A binder for this site has to cover a small hydrophobic patch while also satisfying the charged and polar groups around it. The target, a heavy-metal-associated domain protein and putative mercuric reductase from Campylobacter mucosalis, presents proline, leucine, alanine and valine along a helix. An arginine and a lysine flank them, and a histidine, a tyrosine and two cysteines lie nearby.

Target sequence: MRKILLIISFASLLFSDKNLTIKIDGIHCPLCTAVVRKAVLLVDGVKTAKADMKSKILTISADDGVSEDEILKSLKDVNYPGVIIK

Starting minibinder: SNNSPAENAKIVAKFKKKMEEKYEEKAKKKMAEKGEEVAKAGKNREDAMKDLILEIFEDVGDDIADELRKKGLKHIIPLVEKAFEDMYQKLLAG

Folding the sequences together gives this model.
């Protein structure tokens, strides 16, 4: 019990999630939001993606180790280059 | 290497047909699920209908984007987007 709890606590420190907010000026229609969501969801470590057509913001929940460069590349590859906002 | 303009036009025409078919299918489902709620919106009915149309187009967009990716048709995306947006705006206008 106690030893399993310590192992689980240590593993939790290694597998933190992070949230990314990305501005994508090219979003203007419901197909645009679908294209960007599906593109980033293929990147290893991305868990969820939500795109808002009005704000042009893509919000991503991902593993802490996710490659931000791979995310930005996936968006560029579908003609929706984005900028990460902290 | 890119497809010719004639080949792109054929592909876009196929996607336009798919958009129409998927819209009809998904609209039927959404009206069955939410039609009564929209009808009960009273003075907010126009806005509720526009929200429902947006939901249907989001669902259609998911299917279309998935197919474009699976078929390796990234270069066609701007042309398909234009057709999709034109259809969406026509339905919003009434």
């Amino acid at each position: 019990m106690r030893k399993i709890l310590l192992i689980i606590s240590f593993a939790s420190l290694l597998f933190s999630d992070k949230n990314l907010t990305i501005k994508i000026d090219g979003i203007h229609c419901p197909l645009c939001t679908a294209v960007v969501r599906k593109a980033v969801l293929l990147v290893d470590g991305v868990k969820t993606a939500k795109a808002d057509m009005k704000s042009k913001i893509l919000t991503i929940s991902a593993d802490d180790g996710v490659s931000e460069d791979e995310i930005l590349k996936s968006l560029k590859d579908v003609n929706y280059p984005g900028v990460i906002i902290k | 290497s890119n497809n010719s303009p004639a080949e792109n036009a054929k592909i876009v025409a196929k996607f336009k047909k798919k958009m129409e078919e998927k819209y009809e299918e998904k609209a039927k489902k959404k009206m069955a699920e939410k039609g009564e709620e929209v009808a009960k919106a009273g003075k907010n009915r126009e806005d509720a209908m526009k929200d429902l149309i947006l939901e249907i187009f989001e669902d259609v967009g998911d299917d279309i984007a998935d197919e474009l990716r699976k078929k390796g048709l990234k270069h066609i995306i701007p042309l398909v987007e234009k057709a999709f947006e034109d259809m969406y705006q026509k339905l919003l206008a009434g």

All structures and binding effects here were computed, so however plausible, they are predictions and not measurements. The binder faced the target with its second and third helices. Each design was built from, and compared with, the best one so far, called the reference.

## Design 1: positions 54 and 57

With phenylalanine in place of Leu54 and proline in place of Phe57, the binder scored below the start. Both original residues lay in helix 2 against the target's Pro30, and the variant had no reliable pose. Proline lacks the backbone hydrogen that a helix needs, making it a likely cause, though the bulkier residue at 54 may have contributed.

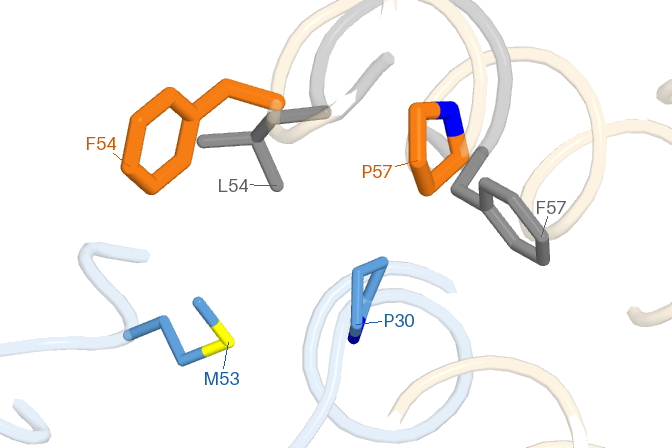
Proline in place of Phe57 and phenylalanine in place of Leu54 near target Pro30 and Met53, with old side chains gray, new ones orange and target residues blue. Throughout, dashed lines are the polar contacts of just the one model drawn; the description keeps to bonds found in a majority of the models.

## Design 2: positions 66 and 80

Lysine in place of Asp66, with leucine in place of Val80, was predicted to be harmful. Asp66 had rested against the target's Lys38, while Val80 only grazed target Leu31. The new binding position was uncertain, but a positive charge beside Lys38 would probably turn attraction into repulsion.

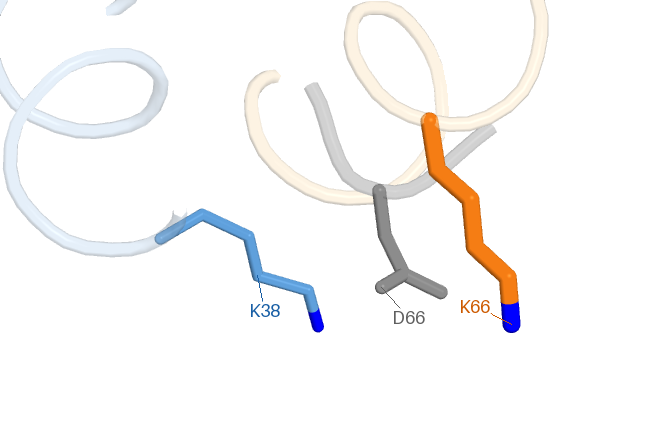
Lysine in place of Asp66, beside target Lys38.

## Design 3: positions 65 and 77

Glycine in place of Ala65 and arginine in place of Ile77 were predicted to destabilize the complex. Ala65 had covered the target's Ala34 and Val35, and Ile77, in helix 3, its Val78. No dependable pose emerged. Glycine removes a methyl group and loosens helices, and arginine brings charge to a nonpolar contact, so either could be responsible.

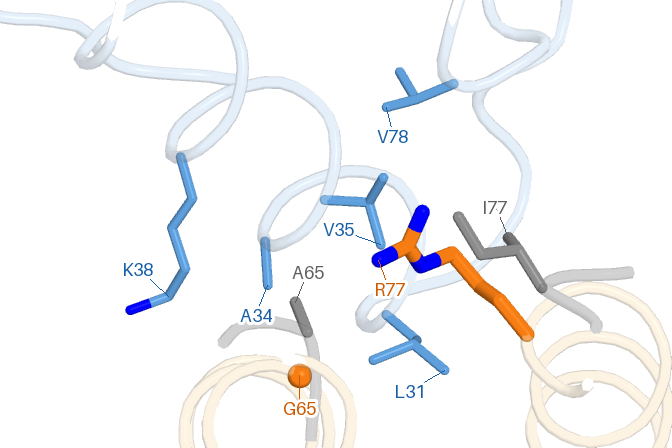
Arginine in place of Ile77 and glycine in place of Ala65, with target Ala34, Val35 and Val78.

## Design 4: positions 65 and 81

A design with methionine in place of Ala65 and tryptophan in place of Glu81 scored below the start. Glu81 had touched the target's Leu31 and Cys32 and hydrogen-bonded to its Tyr80, while Ala65 sat close against the target helix. Both replacements added bulk, which may explain why the binder could not be placed with confidence.

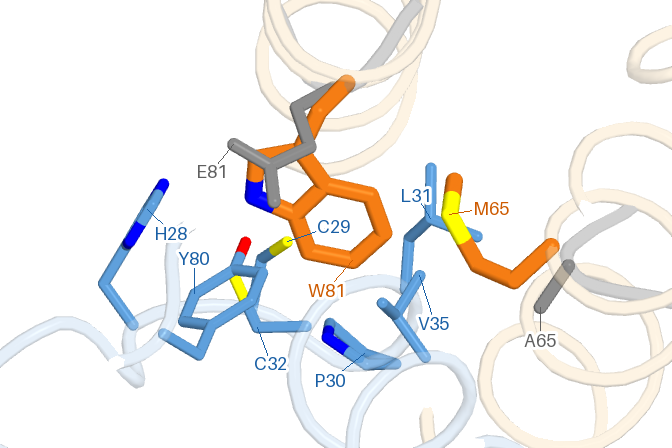
Tryptophan in place of Glu81 and methionine in place of Ala65, laid onto the reference pose near target Leu31, Cys32, Val35 and Tyr80.

## Design 5: positions 69 and 81

Phenylalanine in place of Arg69 and aspartate in place of Glu81 were predicted to stabilize the complex greatly. In helix 2, Arg69 had reached only the target's Leu42, whereas the ring also covered Val35, Lys38 and Ala39. The shorter Asp81 gave up target Leu31 and Cys32 but kept the hydrogen bond to Tyr80. The binder's Ile77, Pro78 and Phe84 gained contacts, although its Asp62 stopped packing against target Lys38.

A nonpolar side chain at 69 plausibly suited this surface better than a positive one near Lys38, but the two effects could not be separated. Both replacements were carried into the new reference.

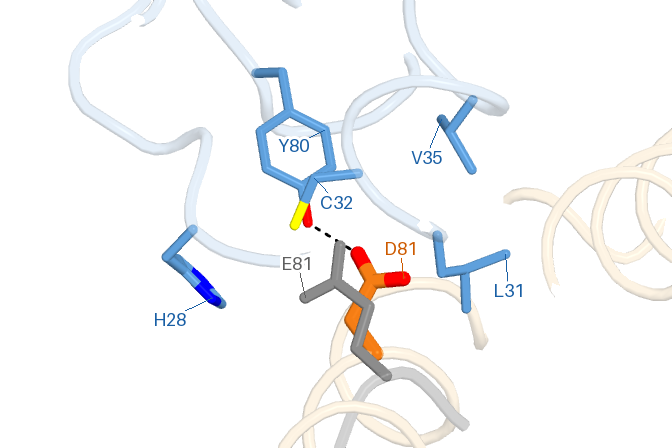
Aspartate in place of Glu81, with target His28, Leu31, Cys32 and Tyr80.

## Design 6: positions 64 and 77

Putting tryptophan in place of Ile64 and phenylalanine in place of Ile77 gave a design that scored far below the reference. Phe77 met the same target residues as before, Val35 and Val78. Trp64, however, lost the isoleucine's contact with target Leu31 and found no lasting substitute. That loss may have mattered, though a rigid ring at 77 could also have fitted less well.

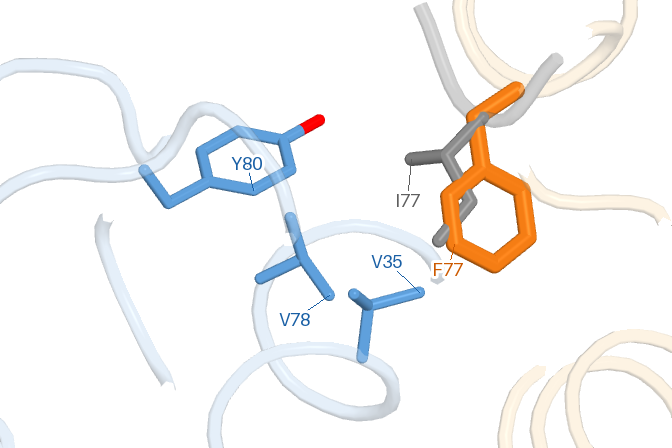
Phenylalanine in place of Ile77, with target Val35, Val78 and Tyr80.

## Design 7: positions 65 and 66

Aspartate in place of Ala65, together with isoleucine in place of Asp66, was predicted to be very harmful. In the reference, Ala65 nestled among the target's Ala34, Val35 and Lys38, and Asp66 formed a salt bridge with that lysine. The variant's pose was unresolved, but the pair would probably push a charge into nonpolar surroundings while removing a well-paired one.

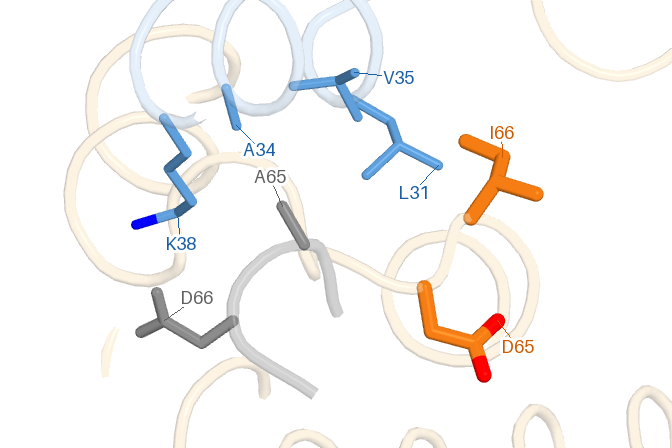
Aspartate in place of Ala65 and isoleucine in place of Asp66, laid onto the reference pose near target Ala34, Val35 and Lys38.

## Design 8: positions 54 and 57

With threonine in place of Leu54 and methionine in place of Phe57, the binder scored above the reference. Position 54 still only brushed the target's Pro30 and Met53, and position 57 still leaned on Pro30, so the contacts did not explain the gain. Flexible methionine may have settled more easily against the proline ring. This design became the reference.

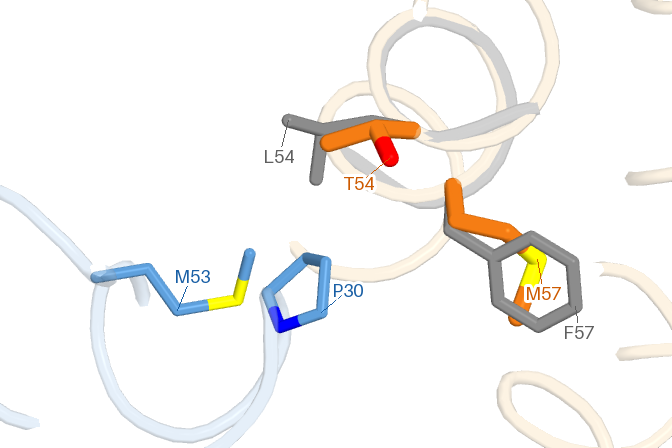
Threonine in place of Leu54 and methionine in place of Phe57, with target Pro30 and Met53.

## Design 9: positions 61 and 69

Tyrosine in place of Gly61 and glutamine in place of Phe69 were predicted to destabilize the complex severely. Gly61, in helix 2, had lightly touched the target's Pro30, Leu31 and Ala34, probably leaving no room for a ring. Glutamine put a polar amide where Phe69 had made broad nonpolar contact. No trustworthy pose was available to distinguish these explanations.

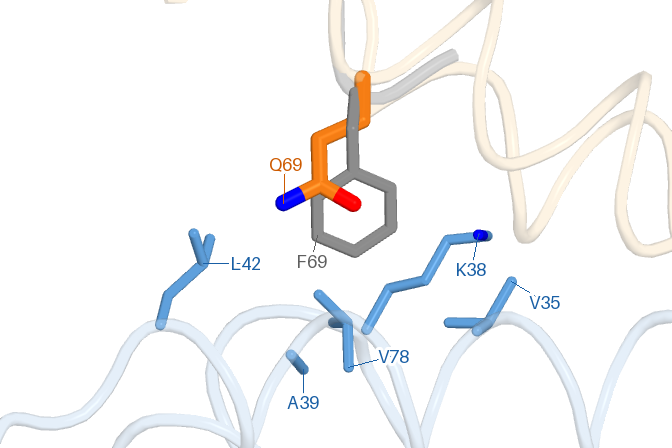
Glutamine in place of Phe69, laid onto the reference pose near target Val35, Lys38, Ala39 and Leu42.

## Design 10: positions 58 and 81

The design carrying isoleucine in place of Glu58 and tyrosine in place of Asp81 scored far below the reference. Position 58 stayed against target Pro30. Asp81 had hydrogen-bonded to the target's His28 and Tyr80, and Tyr81 traded those bonds for contact with Cys29 and Cys32. The binder's Glu85 also lost target Cys29, and its Tyr88 lost target Met53, suggesting that the ring displaced this stretch of helix 3.

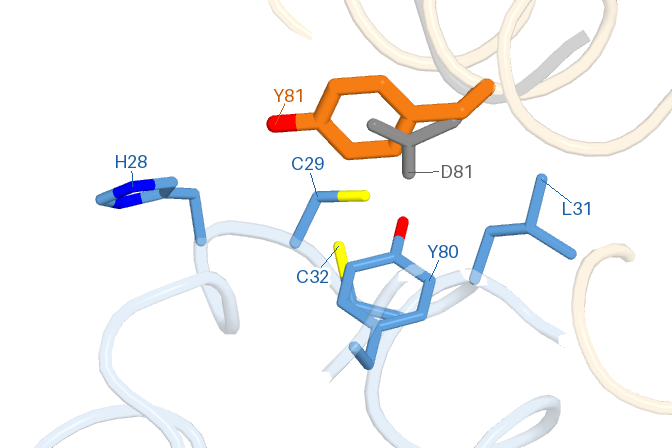
Tyrosine in place of Asp81, with target His28, Cys29, Cys32 and Tyr80.

## Design 11: positions 62 and 81

Isoleucine in place of Asp62 and tryptophan in place of Asp81 were predicted to be strongly harmful. Salt bridges from Asp62 to the target's Arg37 and Lys38 gave way to a faint contact with Ala34. Trp81 kept a hydrogen bond to target Tyr80 and pressed against His28 and Cys32, but no longer bonded to the histidine. The added nonpolar surface apparently did not repay the lost polar pairings.

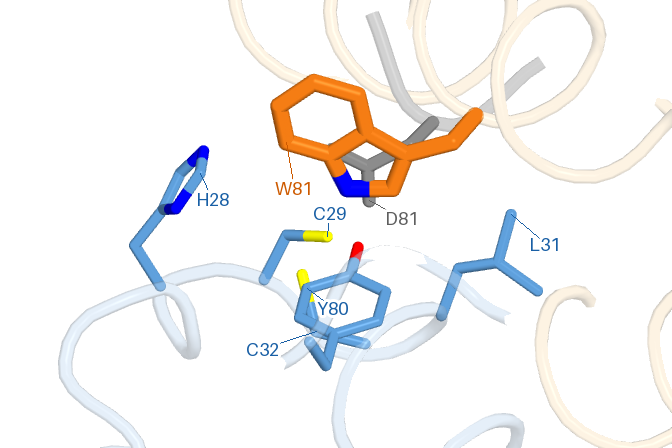
Tryptophan in place of Asp81, with target His28, Cys32 and Tyr80.

## Design 12: positions 69 and 85

Leucine in place of Phe69, with serine in place of Glu85, was predicted to be helpful. Leu69 retained only target Lys38, and Ser85 kept the hydrogen bond to target His28 while shedding packing against His28 and Cys29. Elsewhere, the binder's Ile77 lost target Val35, but its Asp62 regained packing against Lys38, and its Lys74 gained contact with target Asp77 and a backbone hydrogen bond to Asn79.

The smaller side chains may have let the helices seat differently. Both were carried forward in the new reference.

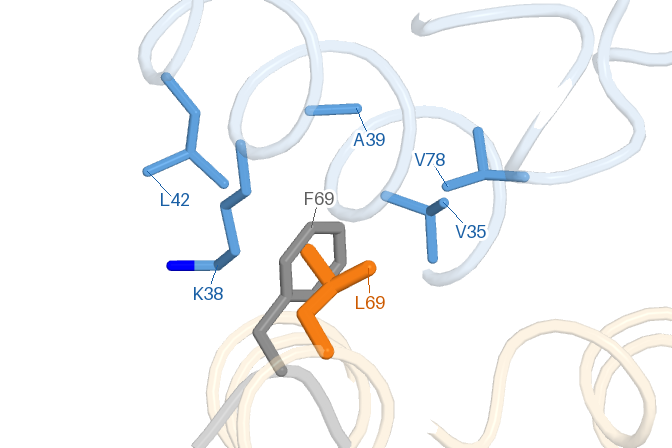
Leucine in place of Phe69, with target Val35, Lys38, Ala39 and Leu42.

## Design 13: positions 61 and 65

With tyrosine in place of Gly61 and methionine in place of Ala65, the design scored far below the reference. The original residues sat one helical turn apart, facing the target surface between Pro30 and Lys38. The variant had no convincing pose, consistent with large side chains holding the helices apart.

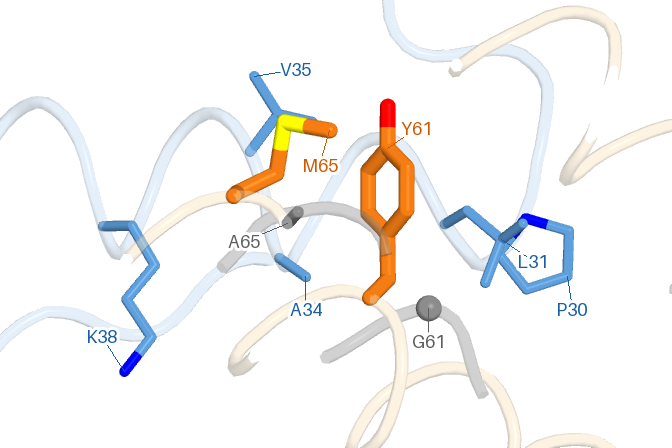
Tyrosine in place of Gly61 and methionine in place of Ala65, with target Pro30, Leu31, Ala34, Val35 and Lys38.

## Design 14: positions 38 and 62

Leucine in place of the binder's Val38 and glutamate in place of Asp62 were predicted to be harmless, with no clear gain. Position 38, in helix 1, made no consistent target contact in either form. Glu62 kept the salt bridge to target Arg37 and formed another with Lys38, suggesting that either acid could serve. The reference stayed unchanged.

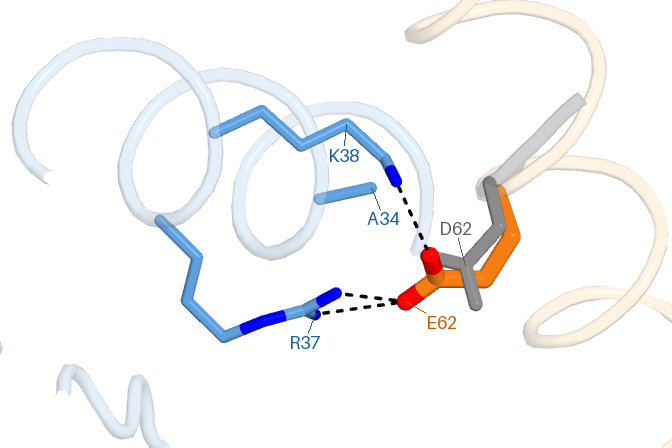
Glutamate in place of Asp62, with target Ala34, Arg37 and Lys38.

## Design 15: positions 78 and 81

A binder with leucine in place of Pro78 and threonine in place of Asp81 scored about level with the reference. Leu78 touched target Tyr80 as well as Asn79. Thr81 kept the hydrogen bond to Tyr80 and lay against it, Leu31 and Cys32, but neither Thr81 nor the binder's Ser85 bonded to target His28. Gains and losses may have cancelled, and neither replacement was kept.

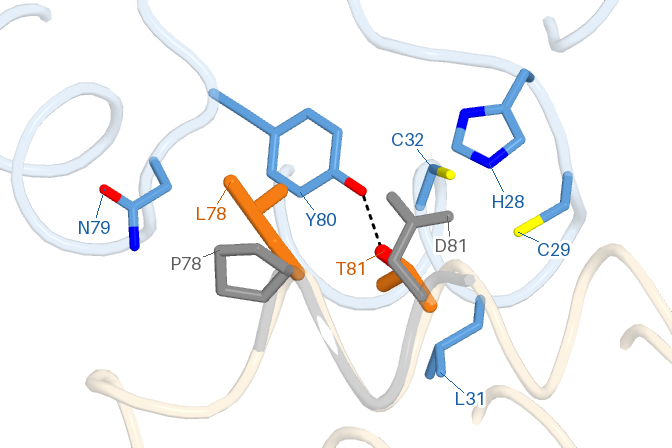
Threonine in place of Asp81 and leucine in place of Pro78, with target His28, Leu31, Cys32, Asn79 and Tyr80.

## Design 16: positions 69 and 88

Phenylalanine in place of Leu69 and lysine in place of Tyr88 were predicted to destabilize the complex greatly. Phe69 spread over the target's Val35, Lys38, Ala39 and Val78, but Lys88 lost the tyrosine's hold on target Pro30 and Met53. The binder's Lys74 also lost target Asp77 and Asn79, and its Ile77 lost Tyr80. Since Phe69 had served in earlier references, Lys88 was the likelier main cause, although both may have contributed.

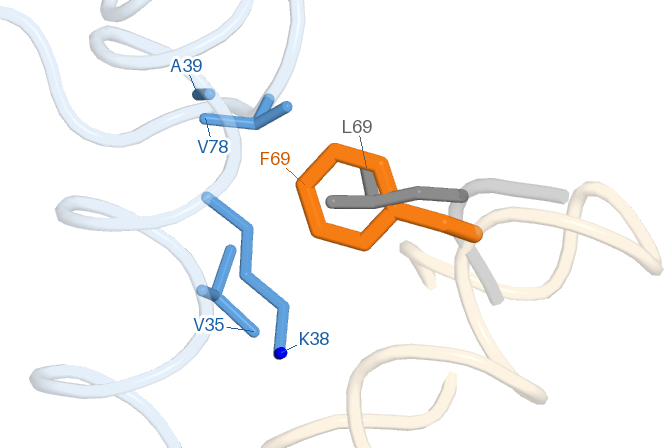
Phenylalanine in place of Leu69, with target Val35, Lys38, Ala39 and Val78.

## What the target wants

Design 12 was the best overall, scoring far above the start with a confidently predicted interface. It carried Thr54, Met57, Leu69, Asp81 and Ser85.

Final sequence: SNNSPAENAKIVAKFKKKMEEKYEEKAKKKMAEKGEEVAKAGKNREDAMKDLITEIMEDVGDDIADELLKKGLKHIIPLVDKAFSDMYQKLLAG

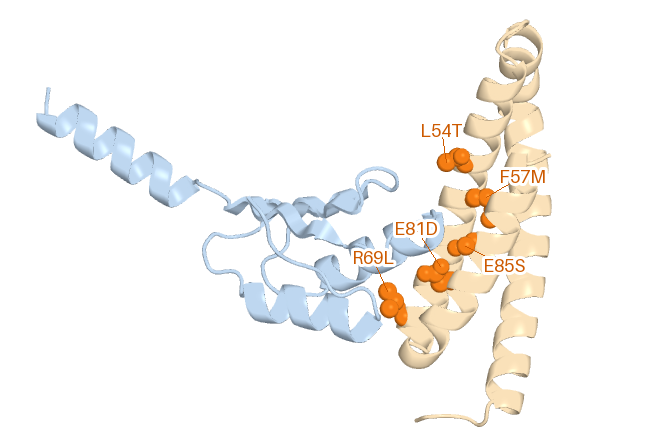
The final complex, with the target pale blue, the binder pale orange and side chains that differ from the start as orange spheres.

Because replacements came in pairs, preferences at single positions remain inferences. On binder helix 2, the predictions favor glycine at 61 and alanine at 65, where the target helix comes close, and acids at 62 and 66 facing target Arg37 and Lys38. They favor isoleucine at 64 against target Leu31 and a nonpolar residue at 69, with leucine in the best combination.

On helix 3, they favor a compact hydrogen-bonding residue at 81, aspartate or threonine, for target Tyr80, and serine at 85 beside target His28. The binder's Lys74 and Ile77 held the target's Asp77 to Tyr80 stretch, while its aromatic Phe84, never varied, and Tyr88 covered the area around target Pro30.

The predictions argue against bulk at 61, 64, 65 or 81, proline at 57, losing the acids at 62 or 66, and charge at the nonpolar contacts made by 65, 77 and 88. Overall, they favor close fit and matched polar groups over simply adding larger side chains.